The surface covered by this nanobody was a mostly helical face of the GntR HTH regulatory protein from Sulfobacillus, where a small hydrophobic patch lay among charged and polar side chains. Every structure and binding outcome described here was computed, and none was measured.

Target sequence: MDSPMATRIDLMVQRYREAIVTKRLKPGDTLDVAEEARRLNAPIARVRQAFRILANLGLVSLEPGGQVVVQPNTLQSLQSLEFDLTRRRA

Starting nanobody, numbered sequentially rather than by an antibody scheme: QVQLQESGGGLVQPGGSLRLSCAASGRTSSTVIVGWFRQAPGKGREFVASIGVNSGIADYTDSVKGRFTISRDNAKNTMYLQMNNLKPEDTATYYCARWGYLRSVLSPEGYAHWGQGTQVTVSS

Backbone model:
């Protein structure tokens, strides 16, 4: 079995990223941590950590009161990462 | 390219404190997430803490929560790790790193640029 916490959280992040980039989750959509934890059969703490990472990537915002909102301009964030990756060769 | 330089390591007694610094130079404008990893002898690098450059949201491995605080001075392109109540199990080489891949944030494989490391030794 995988290193359980780190690997599973990273997989969650990847799947939300894909949903956001492909517009299955649209700007303005909200995500409920408890509902997502039930849907994914995952501890709430893991889902919260995944959302913190997504917020650090600029893909969601963590609003007052704990609401999670999908952000606009995700393409610009991805373009910035792609630009950095094409220049990271050193 | 990005260059990262850690400083602030040393020898401390259990219960002591250290503040690590990670200065970034070169092209830093597209940096999104920066983090700290540590490596004890004979072990792989493990995640300690990360912070979003724009959001300021921190994350920590469970064993350091409440004792370590990550922060960043964006004007100086410098990240800090304040380590309080240090324990012998915190002994390791500490590396700062810049996330550079569209993959793992909590694993070393997602990080493209690494510092040289700074030694932290907590002796009983």
């Amino acid at each position: 079995m995988d290193s359980p916490m780190a690997t599973r959280i990273d997989l969650m992040v990847q799947r939300y990223r894909e949903a956001i980039v492909t517009k299955r989750l649209k700007p303005g959509d909200t995500l409920d941590v408890a509902e997502e934890a039930r849907r994914l059969n995952a501890p709430i703490a893991r889902v919260r950590q995944a959302f913190r990472i997504l917020a650090n990537l600029g893909l969601v915002s963590l609003e007052p009161g704990g609401q999670v909102v999908v952000q606009p301009n995700t393409l610009q964030s991805l373009q910035s990462l792609e630009f950095d990756l094409t220049r990271r060769r050193a | 390219q990005v260059q990262l330089q850690e400083s602030g390591g040393g020898l401390v007694q259990p219960g002591g404190s250290l503040r690590l610094s990670c200065a970034a130079s070169g092209r830093t404008s597209s940096t999104v997430i920066v983090g700290w990893f540590r490596q004890a002898p004979g072990k792989g690098r493990e995640f300690v803490a990360s912070i979003g450059v724009n959001s300021g949201i921190a994350d920590y491995t469970d064993s350091v929560k409440g004792r370590f605080t990550i922060s960043r001075d964006n004007a100086k392109n410098t990240m800090y790790l304040q380590m309080n109540n240090l324990k012998p199990e915190d002994t390791a080489t500490y590396y700062c790193a810049r996330w550079g891949y569209l993959r793992s944030v909590l694993s070393p494989e997602g990080y493209a640029h690494w510092g040289q490391g700074t030694q932290v030794t907590v002796s009983s």

At the start, the binder's CDR1 rested on target Asn56 and Leu57, while CDR2 met target Gln49, Arg52, Asn56 and Leu62. In CDR3, Val105 and Leu106 covered target Ile53 and made backbone hydrogen bonds to target Asp10. Each round altered the template, meaning the best design so far.

Round 1 made Val32Ile/Ser104Arg. Val32 in CDR1 had rested on target Leu57, and Ser104 in CDR3 had grazed target Asp10. The pair was predicted to be helpful and entered the template. Ile32 also reached target Gln76, while Arg104 lay against target Asp10 and formed a salt bridge with Asp2. A long, positive side chain plausibly suited that acidic corner, though either change could have contributed.

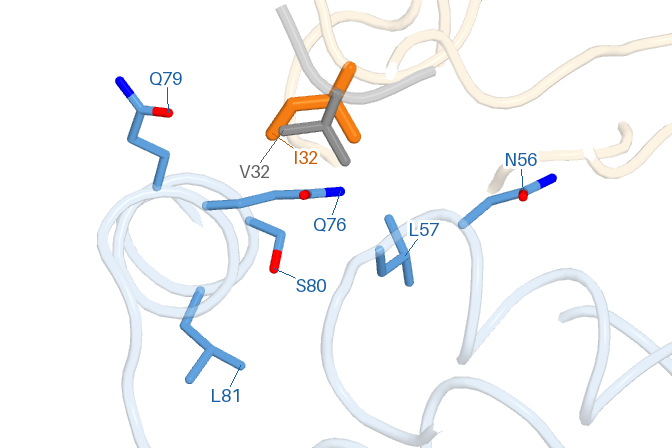
Val32Ile near target Leu57 and Gln76, with the old side chain gray, the new one orange and target residues blue. The close-ups each come from a single predicted structure, whose polar contacts are dashed; the text goes by what most predictions agree on, which may be fewer bonds.

Round 2 tried Ile32Val/Gly52Tyr/Asn54Arg. Ile32 had touched target Leu57 and Gln76; in CDR2, Gly52 had brushed target Asn56 and Asn54 had hydrogen-bonded to target Gln76. The variant underperformed badly in silico and was dropped. It could not be placed reliably, so crowding by a tyrosine in glycine's place was only a possible explanation.

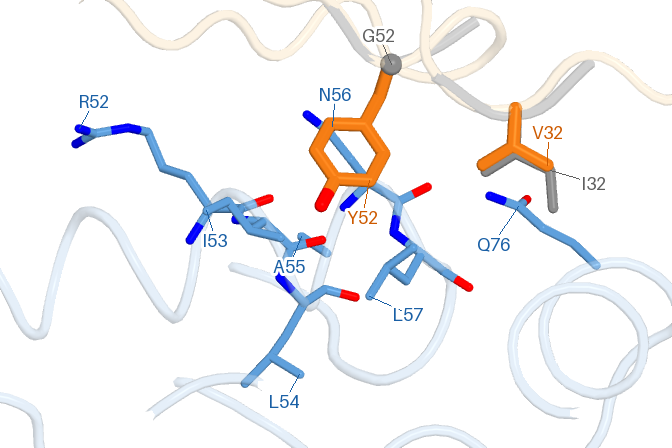
Ile32Val/Gly52Tyr laid onto the template's pose, near target Asn56 and Leu57.

Round 3 changed CDR3 with Leu102Gly/Arg103Tyr/Pro108Ala. The Leu102 backbone had hydrogen-bonded to target Arg17, Arg103 had leaned on target Gln14, and Pro108 had scarcely met target Asp2. This design outperformed the template in silico and replaced it. Tyr103 covered target Asp10 and Gln14, whereas Gly102 lost the hydrogen bond and Ala108 stayed peripheral. The ring's broad face, or a less constrained loop, may have helped.

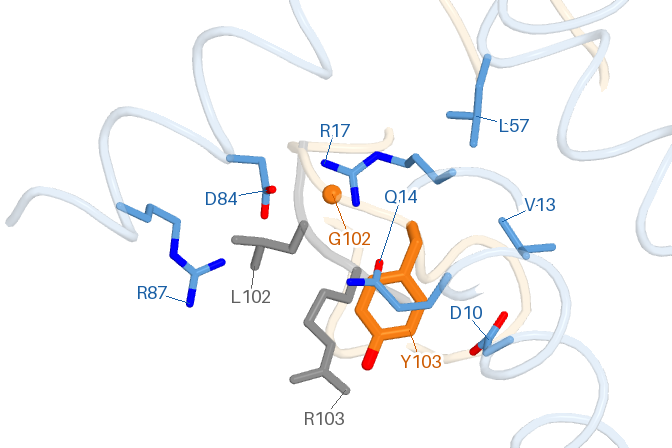
Leu102Gly/Arg103Tyr beside target Asp10, Gln14 and Arg17.

Round 4 introduced Asn54Trp/Ile57Asn/Gly102Pro. Binder Ile57 had lain against target Arg52 and Leu62, with a backbone hydrogen bond to Asn56, while binder Asn54 and Gly102 had made only glancing contacts. The set was predicted to be very harmful and was discarded. The nanobody docked differently, with Trp54 spanning target Asp10, Arg17 and Ile53, Asn57 at target Ala6, and Pro102 disengaged. Those new contacts apparently could not replace the original CDR2 fit.

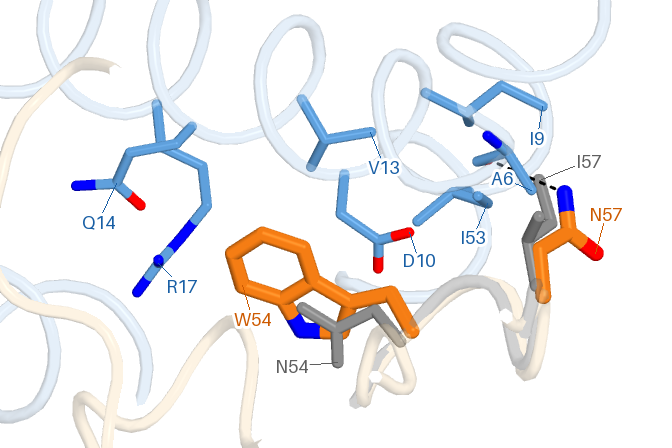
Asn54Trp/Ile57Asn near target Ala6 and Asp10, with the old binder laid onto the new pose.

In round 5 came Tyr101Lys/Tyr103Asp/Ala108Arg. Tyr101 had contacted target Phe83, Tyr103 had covered target Asp10 and Gln14, and Ala108 had skimmed target Asp2. The variant greatly underperformed in silico, leaving the template in place. The pose shifted, and none of the new residues held a stable contact. Asp103 may have been repelled by target Asp10.

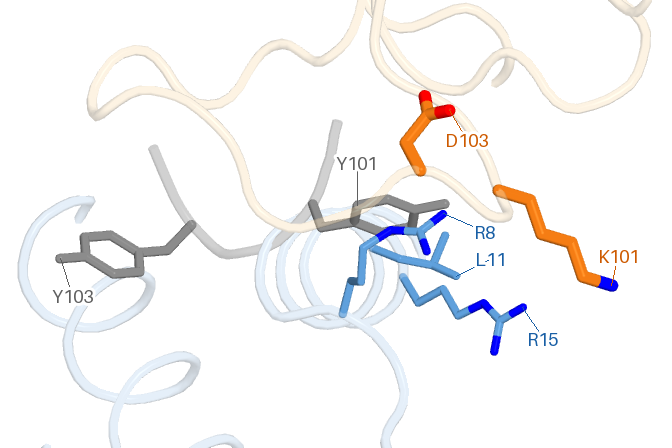
Tyr101Lys/Tyr103Asp with target Arg8, Leu11 and Arg15, the old binder overlaid on the new pose.

Round 6 combined Gly102His/Leu106Val/Ser107Thr. Gly102 had lightly touched target Arg17, Leu57 and Ser80, Leu106 had nestled among target Ala6, Ile9 and Ile53, and Ser107 had hydrogen-bonded to target Asp10. Predicted to be strongly harmful, the changes were not kept. No dependable pose emerged, although valine may have been too short for leucine's hydrophobic patch.

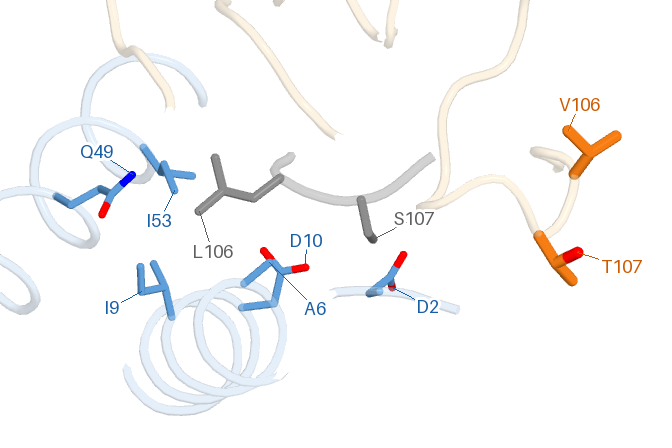
Leu106Val/Ser107Thr laid onto the template's pose, near target Ile9, Asp10 and Ile53.

Round 7 made Trp99Ile/Tyr101Leu/Ser107Gly, at CDR3 positions that had met target Leu57, Phe83 and Asp10, respectively. It underperformed in silico and was set aside. Leu101 still reached target Phe83, but Ile99 had no lasting contact and Gly107 only grazed target Asp10. Losing the aromatic ring against target Leu57 was one plausible cost.

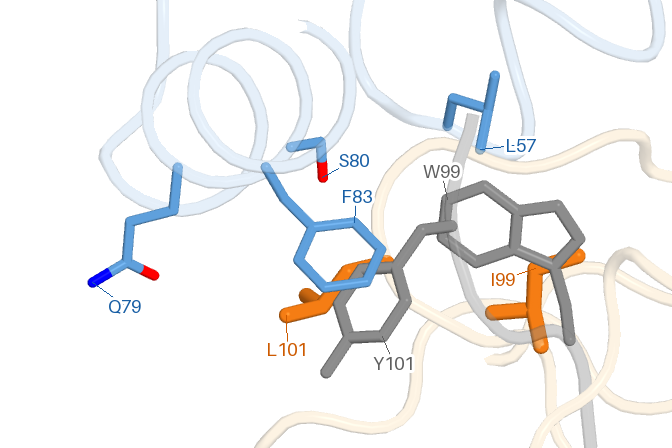
Trp99Ile/Tyr101Leu with target Leu57 and Phe83.

Round 8 tested Tyr101Gly/Tyr103Phe/Leu106Thr. The tyrosines had covered target Phe83, Asp10 and Gln14, and Leu106 the hydrophobic patch. The combination was predicted to be highly harmful, and the template stood. In a shifted pose, Gly101 made little contact, Phe103 kept its predecessor's partners, and Thr106 hydrogen-bonded to target Thr7 and Asp10. Polar bonds were probably a poor exchange for burying nonpolar surface.

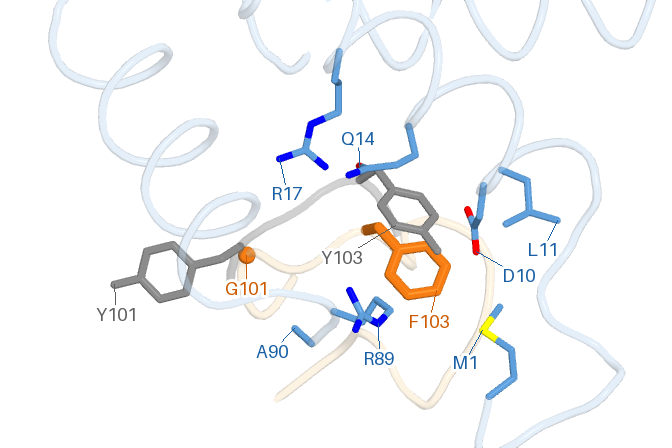
Tyr101Gly/Tyr103Phe with target Asp10, Gln14 and Arg17.

Round 9 brought Ile32Pro/Tyr101Lys/Leu106Tyr, replacing residues that had touched target Leu57 and Gln76, Phe83, and the hydrophobic patch, respectively. It underperformed by a wide margin in silico and was rejected. The binder moved: Pro32 kept only target Leu57, Tyr106 lost target Ala6, and Lys101 approached target Arg88. Charge repulsion and an oversized ring at 106 could both have contributed.

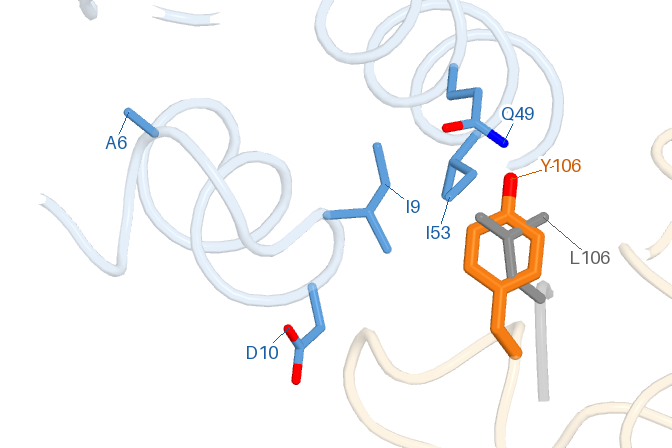
Leu106Tyr among target Ala6, Ile9 and Ile53.

Round 10 applied Ile32Tyr/Tyr103Arg/Ser107Leu. Ile32 had reached target Leu57 and Gln76, Tyr103 target Asp10 and Gln14, and Ser107 target Asp10. The changes were predicted to be harmful and went no further. Tyr32 retained only target Leu57, Arg103 only target Gln14, and Leu107 lay against target Asp2. Narrower coverage, or a greasy side chain beside a carboxylate, may have outweighed contacts gained elsewhere in CDR3.

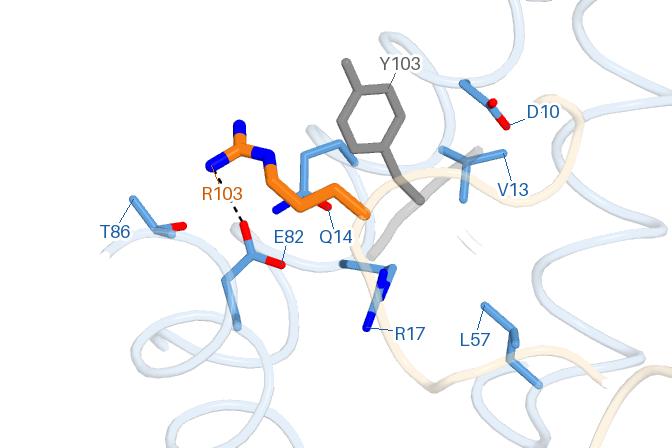
Tyr103Arg beside target Asp10 and Gln14.

Round 11 made Tyr101Phe/Arg104Ser/Leu106Gly, where the old residues had rested on target Phe83, Asp10 and the hydrophobic patch, respectively. The design severely underperformed in silico and was abandoned. Its placement was uncertain, but stripping away both the leucine side chain and the positive charge seemed likelier to matter than removing a hydroxyl at 101.

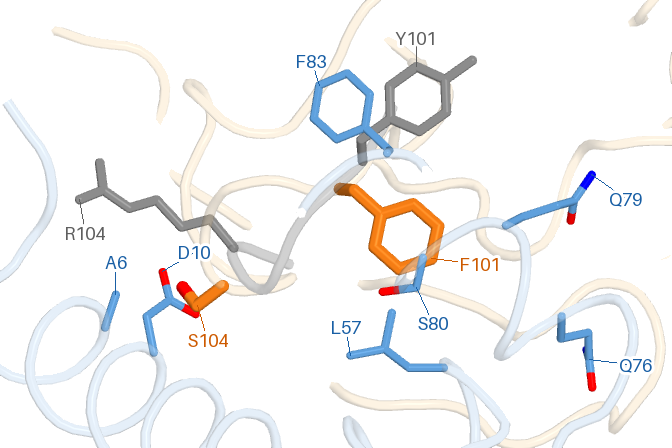
Tyr101Phe/Arg104Ser laid onto the template's pose, with target Asp10 and Phe83.

Round 12 tried Trp99Tyr/Tyr101Gly/Ser107Ala. Trp99 had leaned on target Leu57 and Tyr101 on target Phe83, while Ser107 had hydrogen-bonded to target Asp10. The set was predicted to be helpful and was carried forward. In a shifted pose, Tyr99 kept target Leu57 and hydrogen-bonded to target Arg17, as did the Gly102 backbone. Arg104 gained a salt bridge to target Asp2 and a hydrogen bond to Thr7. Gly101 and Ala107 hardly touched the target, suggesting that the old contacts there were dispensable and that small residues let the loop resettle.

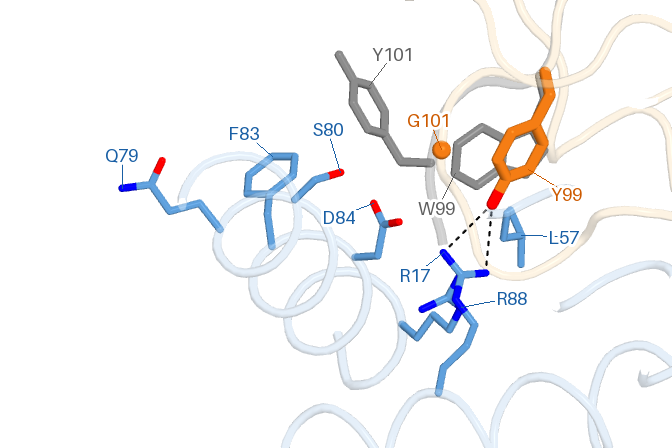
Trp99Tyr/Tyr101Gly with target Arg17, Leu57 and Phe83.

Round 13 paired Gly52Ser/Val105Asn. Gly52 had brushed target Asn56, and Val105 had covered target Ile53 while its backbone bonded to Asp10. The pair was predicted to be very harmful and was dropped. No trustworthy pose remained to explain why, but a polar amide facing target Ile53, or crowding at binder position 52, could have been responsible.

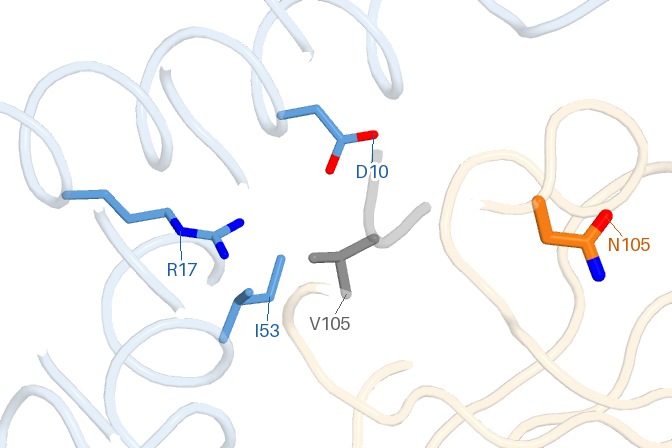
Val105Asn laid onto the template's pose, near target Asp10 and Ile53.

Round 14 introduced Ile57Val/Val105Ile/Leu106Ile. Binder Ile57 had met target Arg52, Asn56 and Leu62, and the other two had held the hydrophobic patch and target Asp10. The variant underperformed heavily in silico, so the template stayed. Nearly all contacts survived, although Ile106 no longer pressed against target Asp10 and Arg104 lost its bond to target Thr7. These small differences did not explain so large a decline.

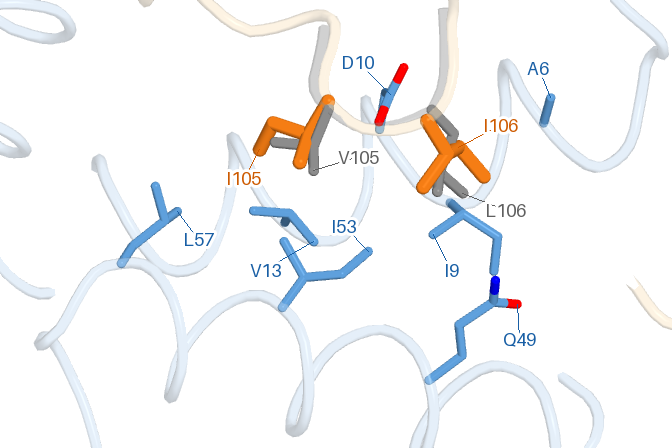
Val105Ile/Leu106Ile with target Ile9, Asp10 and Ile53.

Round 15 tested Tyr99Met/Tyr103Phe/Arg104Lys. Tyr99 had engaged target Arg17 and Leu57, Tyr103 target Asp10, Leu11 and Gln14, and Arg104 target Asp2, Thr7 and Asp10. This trio was predicted to be strongly harmful and was not retained. As the pose moved, Met99 lacked the bond to target Arg17, Phe103 slid toward that arginine, and Lys104 formed neither of Arg104's salt bridges. The backbone bonds from binder 105 and 106 also vanished, suggesting an interdependent polar network that charge alone could not preserve.

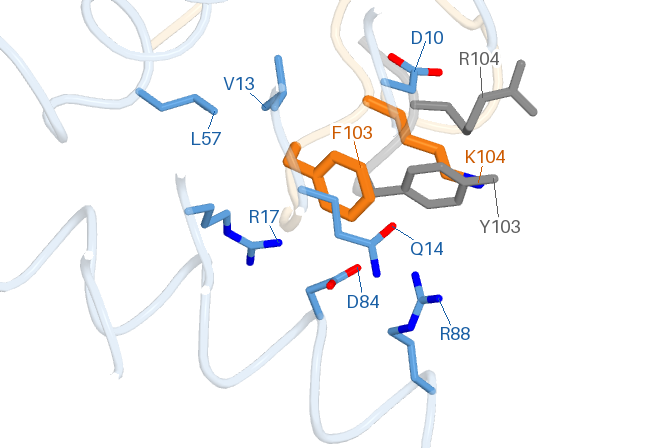
Tyr103Phe/Arg104Lys beside target Asp10, Gln14 and Arg17.

Round 16 made Gly102Met/Tyr103Phe/Leu106Arg. The Gly102 backbone had bonded to target Arg17, Tyr103 had covered target Asp10, Leu11 and Gln14, and Leu106 had occupied the hydrophobic patch. The design greatly underperformed in silico and was discarded. Met102 kept the backbone bond, Phe103 touched only target Gln14, and a shift in pose broke the salt bridges from binder Asp59 and Asp62 to target Arg52 and Arg46. Arg106 still lay on the patch, where its charge was probably unwelcome.

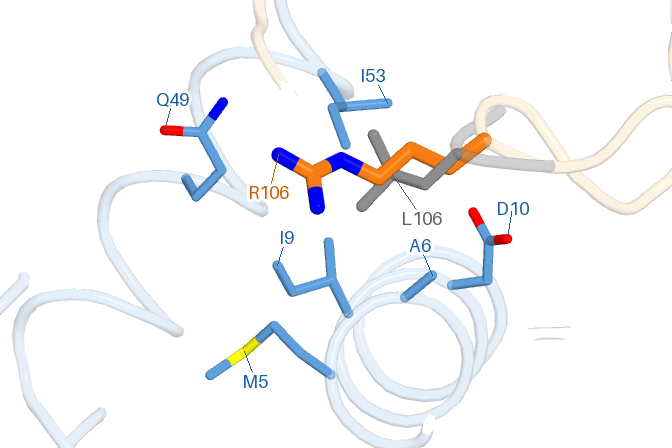
Leu106Arg among target Ala6, Ile9 and Ile53.

The best design came from round 12 and far outperformed the starting nanobody in silico. Rounds 1, 3 and 12 together gave it Val32Ile/Trp99Tyr/Tyr101Gly/Leu102Gly/Arg103Tyr/Ser104Arg/Ser107Ala/Pro108Ala, and its interface was predicted with confidence.

Final sequence: QVQLQESGGGLVQPGGSLRLSCAASGRTSSTIIVGWFRQAPGKGREFVASIGVNSGIADYTDSVKGRFTISRDNAKNTMYLQMNNLKPEDTATYYCARYGGGYRVLAAEGYAHWGQGTQVTVSS

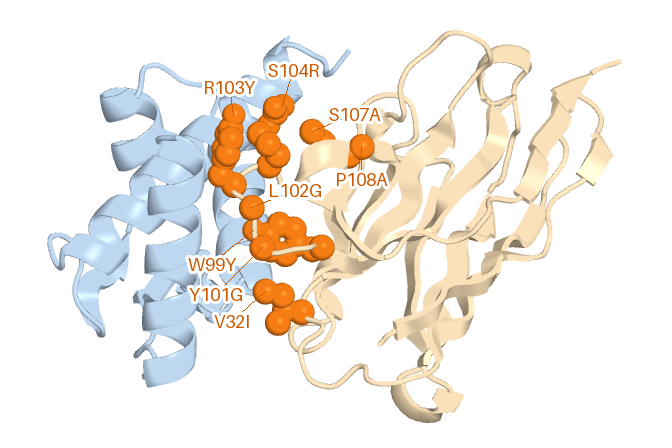
The final complex, with the target pale blue, the binder pale orange and side chains differing from the start as orange spheres.

The predictions favored a CDR3 that set Val105 and Leu106 on the patch formed by target Ala6, Ile9 and Ile53, with their backbones bonded to target Asp10. Around this core they preferred arginine at 104 for target Asp2 and Asp10, tyrosine at 103 over target Gln14, and tyrosine at 99 between target Arg17 and Leu57, with small residues at 101, 102, 107 and 108. Elsewhere, binder isoleucines 32, 33 and 57 supplied nonpolar contact, Ser55 bonded to target Asn56, and Asp59 and framework Asp62 paired with target arginines.

The predictions disfavored every variant that replaced binder Leu106, Val105, Ile57 or Gly52, even conservatively, as well as those that removed the ring at 99, gave up Tyr103 or Arg104, or put lysine at 101. Because changes always came in groups, these preferences for individual positions remained inferences.